# Antibody Fv variants against human RBM12

The starting design is an antibody Fv that settles into no reliable position on its target, human RNA-binding protein 12 (RBM12). All structures and binding outcomes here are predicted, not measured.

Target sequence: FCVYLKGLPFEAENKHVIDFFKKLDIVEDSIYIAYGPNGKATGEGFVEFRNEADYKAALCRHKQYMGNRFIQVHPITK

Starting design: VH: QVQLVQSGAEVKKPGASVKVSCKASGYTFTSYYMNWVRQAPRQGLEWMGMIQPSEGETKLNQKFKDRVTMTRDTSTSTVYMELSSLRSEDTAVYYCARSGMETGDYYFDYWGQGTLVTVSS VL: DIVMTQTPLSLSVTPGQPASISCRSSESLLFGDGETYFYWYLHKPGQPPQLLIYLGSNRASGVPDRFSGSGSGTDFTLKISRVEAEDVGVYYCMQSYELPETFGGGTKVEIK

This is the structural model for those sequences.
């Protein structure tokens, strides 16, 4: 039960992802914040949820603000 | 029919607090953000923050972060905005305004009638 | 904070004539989904503000087709093809791309 994140603030850290998905049963060790081939942050990431109900709730947070900017939350299959 | 009805006008002294209410009807209260926007005399509109009514979570304009509290009562479909340590520049009309929670719907489609708060010494 | 700069500050228009209002944002409002998080509101005397245009160019429900929004990135225009007496008020642009949500300073439209 993974989601793909886009538009992350470039200063985003795992704690910001945890806070964004608070009250959901997140797999904290699964949090990934991507860097591009040139070493610059891409604003992308992904994270896993422990159950389907929290995964579906996570998808409903699409275009909610993380810090000052809203982000995209998309479904992903592994 | 969506309706947002605010509490009446208030006169306060500097240093006091004010609590403005906004009662929602005609829609599912917990499915939309409630925002507070103010307009001081001869000035433009200023966003103060928003509350997610189902969980009570807020996003506040940093300008007001230590002085504003937003709460809600889901049993009465009512949102409250409390502004503390009032100053004369807080004299304004305060509006509640609804925005969407899905797909970037952060625009304000329905507004309350406004509440005039006057801060005078 | 994203600064929204409106011009002109005021406009005096003969009924039936066109009007044009500009708004510039200090940062691009185009998001990676292809949408532009930009809006127009009208604040008529004695009424709360009302939404005219959402997501750059879409007219809100009940807004006449004489109102049109256009623009891209940082430069936006609201056009009224034929101004009517009921169009009097202060027009505000707004962005929702970044918190805090911010408004332009307003453009007052009057009938000459």
């Amino acid at each position: 039960f993974c989601v793909y994140l886009k538009g992350l603030p470039f200063e985003a850290e795992n704690k910001h992802v945890i806070d964004f998905f608070k009250k959901l049963d997140i797999v904290e060790d699964s949090i990934y914040i991507a860097y591009g081939p040139n070493g610059k942050a891409t604003g992308e990431g992904f994270v896993e949820f422990r159950n389907e109900a929290d995964y579906k709730a996570a998808l409903c947070r699409h275009k909610q603000y993380m810090g000052n900017r809203f982000i995209q939350v998309h479904p992903i299959t592994k | 029919q969506v309706q947002l009805v605010q509490s009446g006008a208030e006169v306060k002294k500097p240093g006091a607090s004010v609590k403005v209410s906004c009662k929602a009807s005609g829609y599912t209260f917990t499915s939309y953000y409630m925002n507070w926007v103010r307009q001081a005399p001869r000035q433009g509109l200023e966003w103060m923050g928003m509350i997610q009514p189902s969980e009570g979570e807020t996003k506040l304009n940093q300008k007001f972060k230590d002085r504003v509290t937003m709460t809600r009562d889901t049993s009465t479909s009512t949102v409250y905005m409390e502004l503390s340590s009032l100053r004369s520049e807080d004299t304004a009309v305060y509006y509640c305004a609804r925005s969407g929670m899905e797909t970037g719907d952060y625009y304000f489609d329905y507004w309350g009638q406004g509440t005039l708060v006057t801060v005078s010494s | 904070d994203i600064v929204m700069t409106q011009t002109p500050l005021s406009l005096s228009v003969t009924p039936g004539q066109p009007a044009s209002i500009s708004c510039r944002s200090s940062e691009s409002l185009l998001f990676g989904d292809g949408e532009t998080y930009f809006y127009w509101y009208l604040h008529k005397p004695g009424q709360p503000p009302q939404l005219l245009i959402y997501l750059g160019s879409n007219r809100a429900s009940g807004v006449p087709d004489r109102f049109s929004g256009s623009g891209s990135g940082t430069d936006f225009t609201l056009k009224i093809s034929r101004v009517e007496a009921e169009d009097v008020g202060v027009y505000y642009c707004m962005q929702s791309y970044e918190l805090p949500e911010t408004f332009g300073g307003g453009t007052k439209v009057e009938i000459k």

Residues are numbered sequentially along each chain, rather than by an antibody convention.

## Round 1: heavy p.Met101Leu

Leucine replaces heavy Met101 in CDR-H3, whose contacts cannot be assigned while the placement is uncertain. Predicted binding is essentially unchanged, and the starting design remains the current lead. The variant is also poorly placed, suggesting that exchanging these aliphatic side chains does little to anchor the loop.

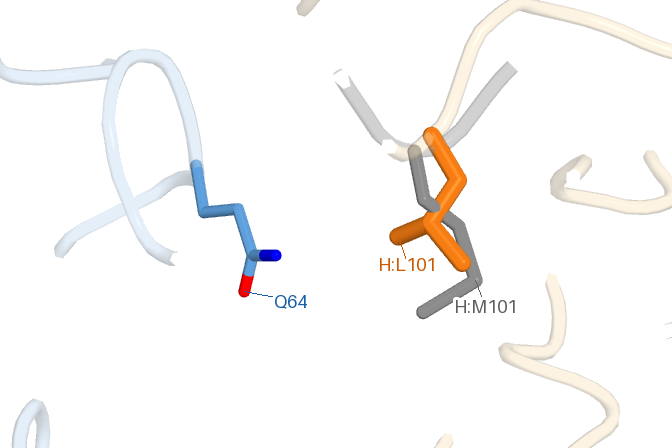
Heavy p.Met101Leu and target Gln64, with the old side chain in gray, the new one in orange and the target in blue. In every panel, a dashed line is a polar contact in that particular model; the text goes by what most predictions agree on, which may be fewer bonds.

## Round 2: light p.Phe31Met

Light Phe31 in CDR-L1, likewise without assignable contacts, becomes methionine. The variant is a poorer predicted binder and is set aside. Its placement stays unresolved, so contacts cannot explain the result, although a rigid aromatic ring may serve better here than a flexible chain.

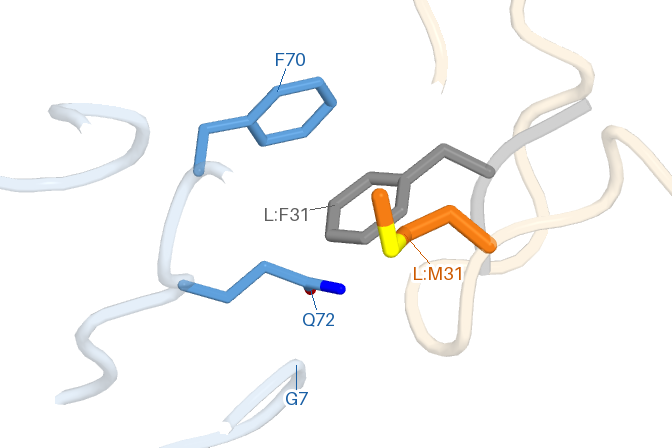
Light p.Phe31Met with target Gly7, Phe70 and Gln72.

## Round 3: heavy p.Met101Tyr

Heavy Met101, still without defined partners, now becomes tyrosine. The modelled interface improves, and this variant becomes the current lead. The Fv adopts a defined position, in which heavy Tyr101 rests against target Gln64 and hydrogen-bonds to it through the binder's backbone. Methionine and leucine offer the same backbone groups, so the advantage probably comes from the broad ring, which may hold the loop where that bond can form.

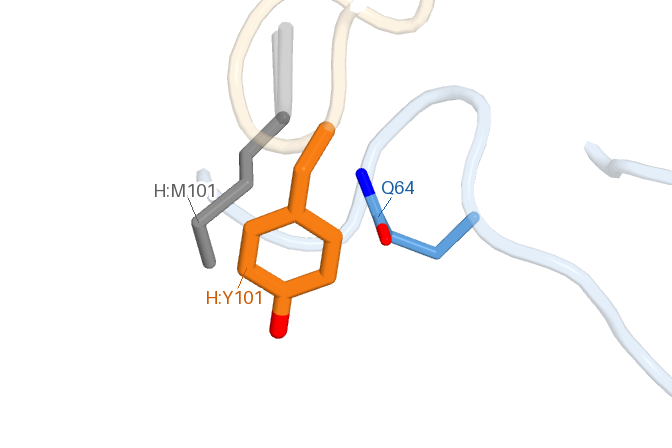
Heavy p.Met101Tyr with target Gln64.

## Round 4: light p.Phe31Trp

In the current lead, light Phe31 lies against target Arg69, Phe70 and Gln72. Replacing it with tryptophan leaves predicted binding about the same, so phenylalanine stays. The indole contacts target Gly7, Arg69 and Phe70, while hydrogen bonds appear from heavy Lys59 to the target Gly67 backbone and from light Tyr97 to target Arg69. Together with the methionine result, this suggests that an aromatic face matters more than ring size.

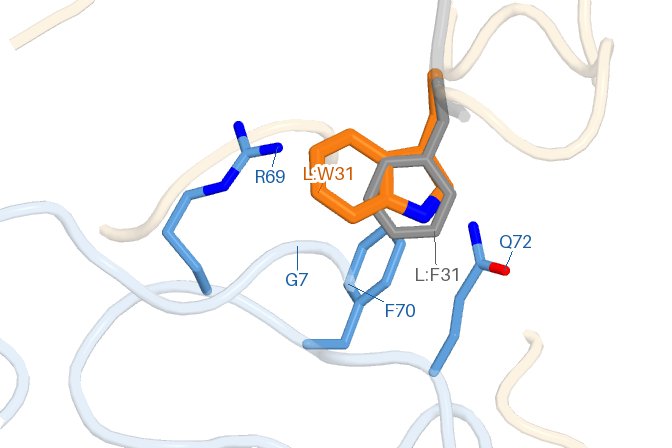
Light p.Phe31Trp with target Gly7, Arg69, Phe70 and Gln72.

## Round 5: light p.Gly32Leu

Leucine replaces light Gly32, a CDR-L1 residue that only grazes target Lys6 and Gln72. Predicted binding is weaker, and the mutation is dropped. The leucine presses against target Lys6 and Gly43. Light Asp33 and Glu98 gain interactions, but light Phe31 loses its contact with target Arg69, light Tyr97 its backbone hydrogen bond to that arginine, and light Tyr37 its packing against target Lys63. A bulky nonpolar group seems to displace its neighbours at this polar spot.

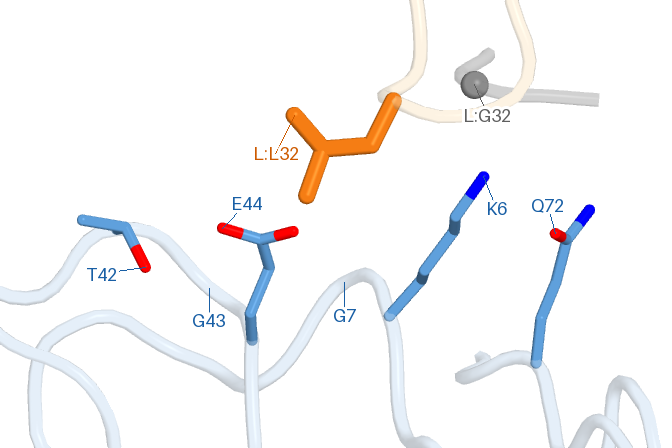
Light p.Gly32Leu with target Lys6, Gly43, Gln72 and nearby residues.

## Round 6: light p.Gly32Thr

The same light Gly32, at the fringe of target Lys6 and Gln72, becomes threonine. This is predicted to stabilize the complex and is carried forward. Light Thr32 hydrogen-bonds to target Gln72 through its side chain and to target Lys6 through its backbone. Threonine is probably compact enough to fit, and its hydroxyl gives the glutamine amide a partner that neither glycine nor leucine supplies.

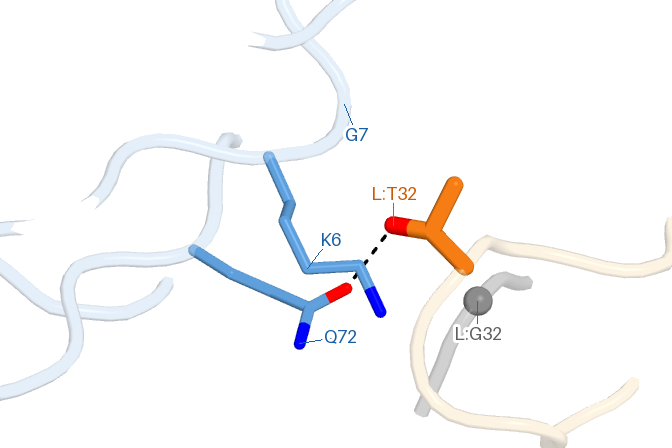
Light p.Gly32Thr with target Lys6, Gly7 and Gln72.

## Round 7: light p.Asp33Leu and light p.Glu98Lys

Light Asp33 in CDR-L1, whose backbone hydrogen-bonds to target Gln72, becomes leucine. Light Glu98 in CDR-L3, which brushes target Asn68 and Arg69, becomes lysine. The modelled interface deteriorates sharply, and neither mutation is kept. The Fv sits differently, with the leucine against target Pro9, Glu11, Ala12, His16, Met66 and Gly67, and the lysine just reaching target Lys22. Removing acidic groups and adding a basic one probably suits the positive patch around target Lys63 and Arg69 poorly, though the individual effects cannot be separated.

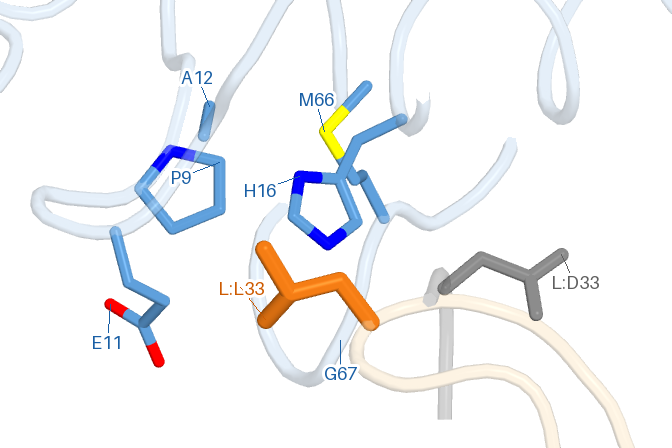
Light p.Asp33Leu, with the old binder laid onto the new pose, beside target Pro9, Glu11, Ala12, His16, Met66 and Gly67.

## Round 8: heavy p.Tyr106Val and light p.Glu101Leu

Valine replaces heavy Tyr106 in CDR-H3, which lies against target Tyr65 and Phe70 and hydrogen-bonds to the target Lys63 backbone. Leucine replaces light Glu101 in CDR-L3, in marginal contact with target Tyr65. The result is a much poorer predicted binder, so the current lead stands. Valine still touches the aromatic pair but lacks the hydrogen bond, and leucine remains peripheral. Backbone bonds from heavy Gly104 and light Thr32 also disappear, and heavy Glu57 approaches the like-charged target Asp19. Losing the tyrosine's reach and hydroxyl is a plausible cause, but is not tested alone.

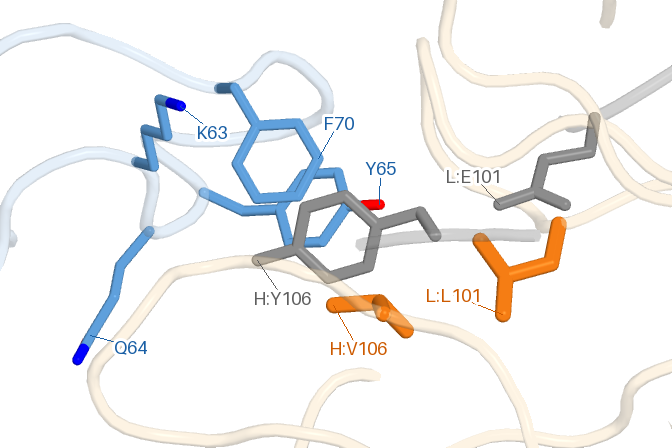
Heavy p.Tyr106Val and light p.Glu101Leu with target Lys63, Gln64, Tyr65 and Phe70.

## Round 9: light p.Tyr37Trp and light p.Glu101His

Light Tyr37 in CDR-L1 contacts target Lys63 and Phe70 and hydrogen-bonds to the lysine. It becomes tryptophan, while light Glu101, at the edge of target Tyr65, becomes histidine. Predicted binding is far weaker, and both mutations are discarded. The Fv can no longer be placed reliably, so no new contacts explain the loss. The larger indole, lacking a hydroxyl, may fit badly, but the histidine could also contribute.

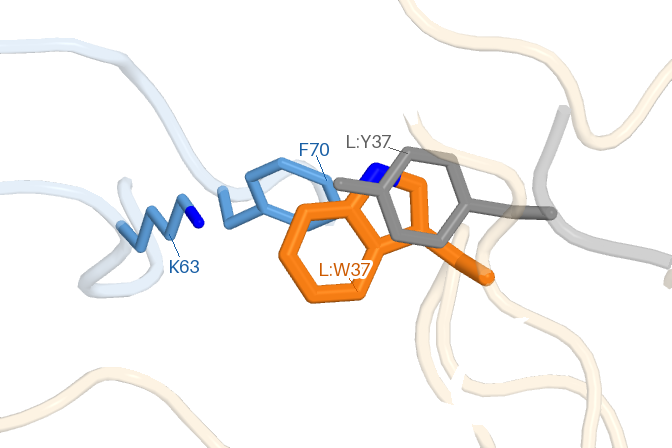
Light p.Tyr37Trp with target Lys63 and Phe70.

## Round 10: heavy p.Gly104Ala

Alanine replaces heavy Gly104 in CDR-H3, whose backbone hydrogen-bonds to target Lys63. The mutation is predicted to destabilize the complex severely, and glycine is retained. Alanine touches the lysine without forming that bond, and heavy Lys59 loses contact with target Tyr65. Gains elsewhere, including a salt bridge from light Asp33 to target Lys63, do not compensate. The loop probably needs a close approach or backbone shape that even a methyl group hinders.

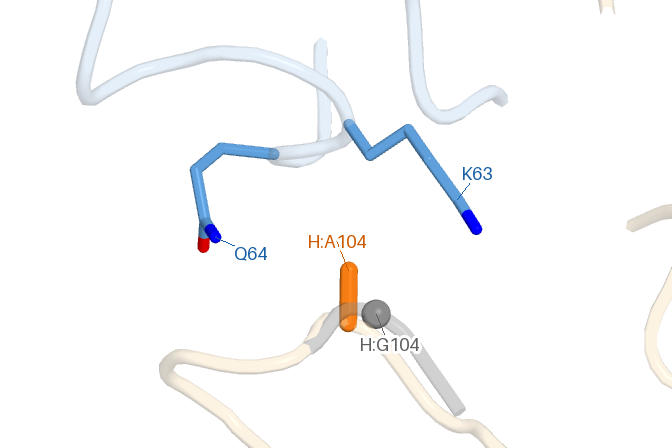
Heavy p.Gly104Ala with target Lys63 and Gln64.

## Round 11: heavy p.Lys59Arg and light p.Glu101Tyr

Heavy Lys59 in CDR-H2 rests on target Tyr65, which light Glu101 only skims. They become arginine and tyrosine, respectively. The variant is a better predicted binder and takes over as the current lead. Heavy Arg59 keeps the ring contact and hydrogen-bonds to the target Gly67 backbone, while light Tyr101 hydrogen-bonds to target Tyr65. Light Thr32 gives up its backbone bond to target Lys6. The longer side chains may reach polar partners more easily, but neither can be credited separately.

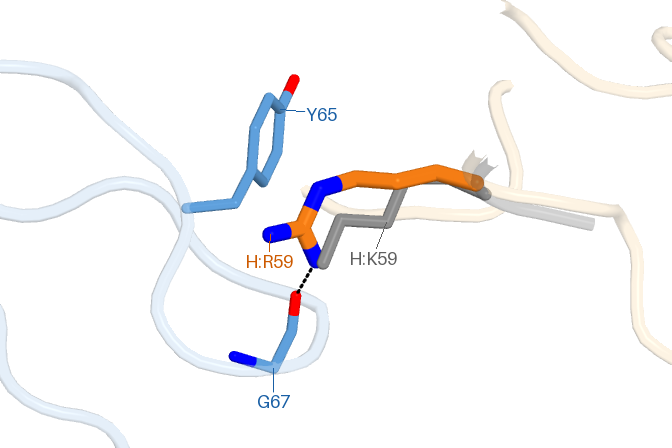
Heavy p.Lys59Arg with target Tyr65 and Gly67.

## Round 12: light p.Leu99Tyr

Tyrosine replaces light Leu99 in CDR-L3, which nestles against target Tyr65 and Asn68 and shares a backbone-to-backbone hydrogen bond with the latter. The modelled interface deteriorates, so leucine stays. Tyrosine preserves those interactions and adds hydrogen bonds to target Gly67 and Asn68. However, heavy Tyr101 no longer rests against target Gln64, and light Glu98 loses a salt bridge with target Arg69. Accommodating the ring may shift the Fv enough to outweigh the local gains.

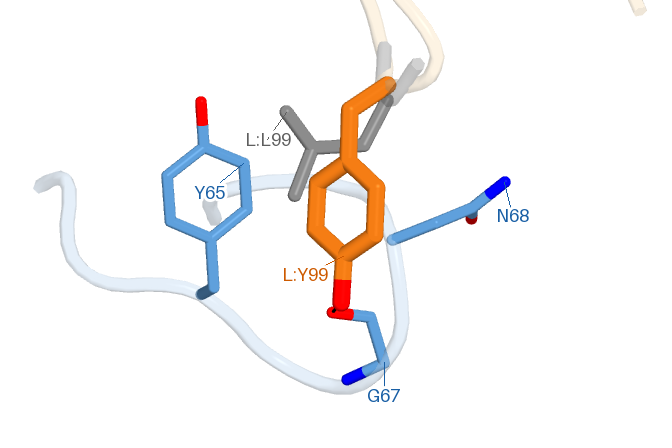
Light p.Leu99Tyr with target Tyr65, Gly67 and Asn68.

## Round 13: heavy p.Arg59Met

Heavy Arg59, lying on target Tyr65 and bonded to the target Gly67 backbone, becomes methionine. Predicted binding holds roughly level, and the current lead keeps arginine. Methionine maintains the ring contact without the hydrogen bond. Target Arg69 loses its salt bridge with light Glu98 but gains contact with light Phe31. Packing by a long side chain therefore seems sufficient at this position.

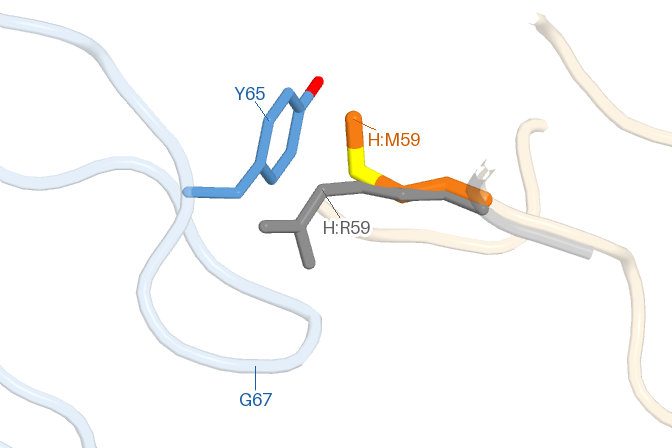
Heavy p.Arg59Met with target Tyr65 and Gly67.

## Round 14: heavy p.Thr103Trp

Heavy Thr103 in CDR-H3, in slight contact with target Lys63, becomes tryptophan. Predicted binding is much weaker, and the mutation is rejected. The new residue's backbone bonds to target Lys63, while that of heavy Gly104 no longer does. Hydrogen bonds from heavy Arg59 to target Gly67 and from the light Tyr97 side chain to target Arg69 also disappear, although light Phe31 gains contacts. The bulky indole probably rearranges the loop.

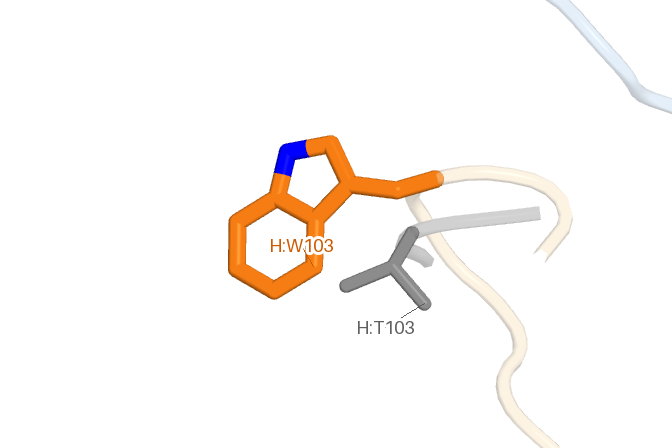
Heavy p.Thr103Trp, with no target residue near enough to be drawn.

## Combined mutations: heavy p.Lys59Arg and p.Met101Tyr, light p.Gly32Thr and p.Glu101Tyr

The best design overall comes from round 11. It is a far better predicted binder than the start, and its interface is modelled with moderate confidence.

Final design: VH: QVQLVQSGAEVKKPGASVKVSCKASGYTFTSYYMNWVRQAPRQGLEWMGMIQPSEGETRLNQKFKDRVTMTRDTSTSTVYMELSSLRSEDTAVYYCARSGYETGDYYFDYWGQGTLVTVSS VL: DIVMTQTPLSLSVTPGQPASISCRSSESLLFTDGETYFYWYLHKPGQPPQLLIYLGSNRASGVPDRFSGSGSGTDFTLKISRVEAEDVGVYYCMQSYELPYTFGGGTKVEIK

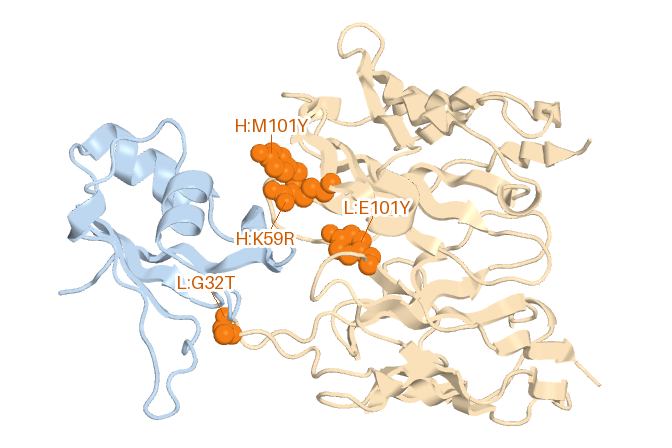
The whole final complex, with the target in pale blue, the binder in pale orange and side chains that differ from the start as orange spheres.

The predictions favor a binder that covers the target's strands and loop from Lys63 to Gln72. Its exposed Tyr65 and Phe70 suit aromatic or long, largely aliphatic partners: heavy Met50, Arg59 and Tyr106, and light Phe31, Tyr37 and Leu99. Tyrosine is preferred at heavy position 101, beside target Gln64, and a small hydrogen-bonding side chain at light position 32, beside target Gln72. Light Asp33 and Glu98 complement the charges of target Lys63 and Arg69, while light Tyr97 and Tyr101 hydrogen-bond to target Arg69 and Tyr65.

The models tolerate tryptophan at light position 31 and methionine at heavy position 59. They disfavor even a methyl group at heavy Gly104, loss of the ring at light position 31, and bulky replacements at heavy position 103 or light positions 32 and 99. On the less certain evidence of paired mutations, they also favor preserving light Asp33, Tyr37 and Glu98 and heavy Tyr106.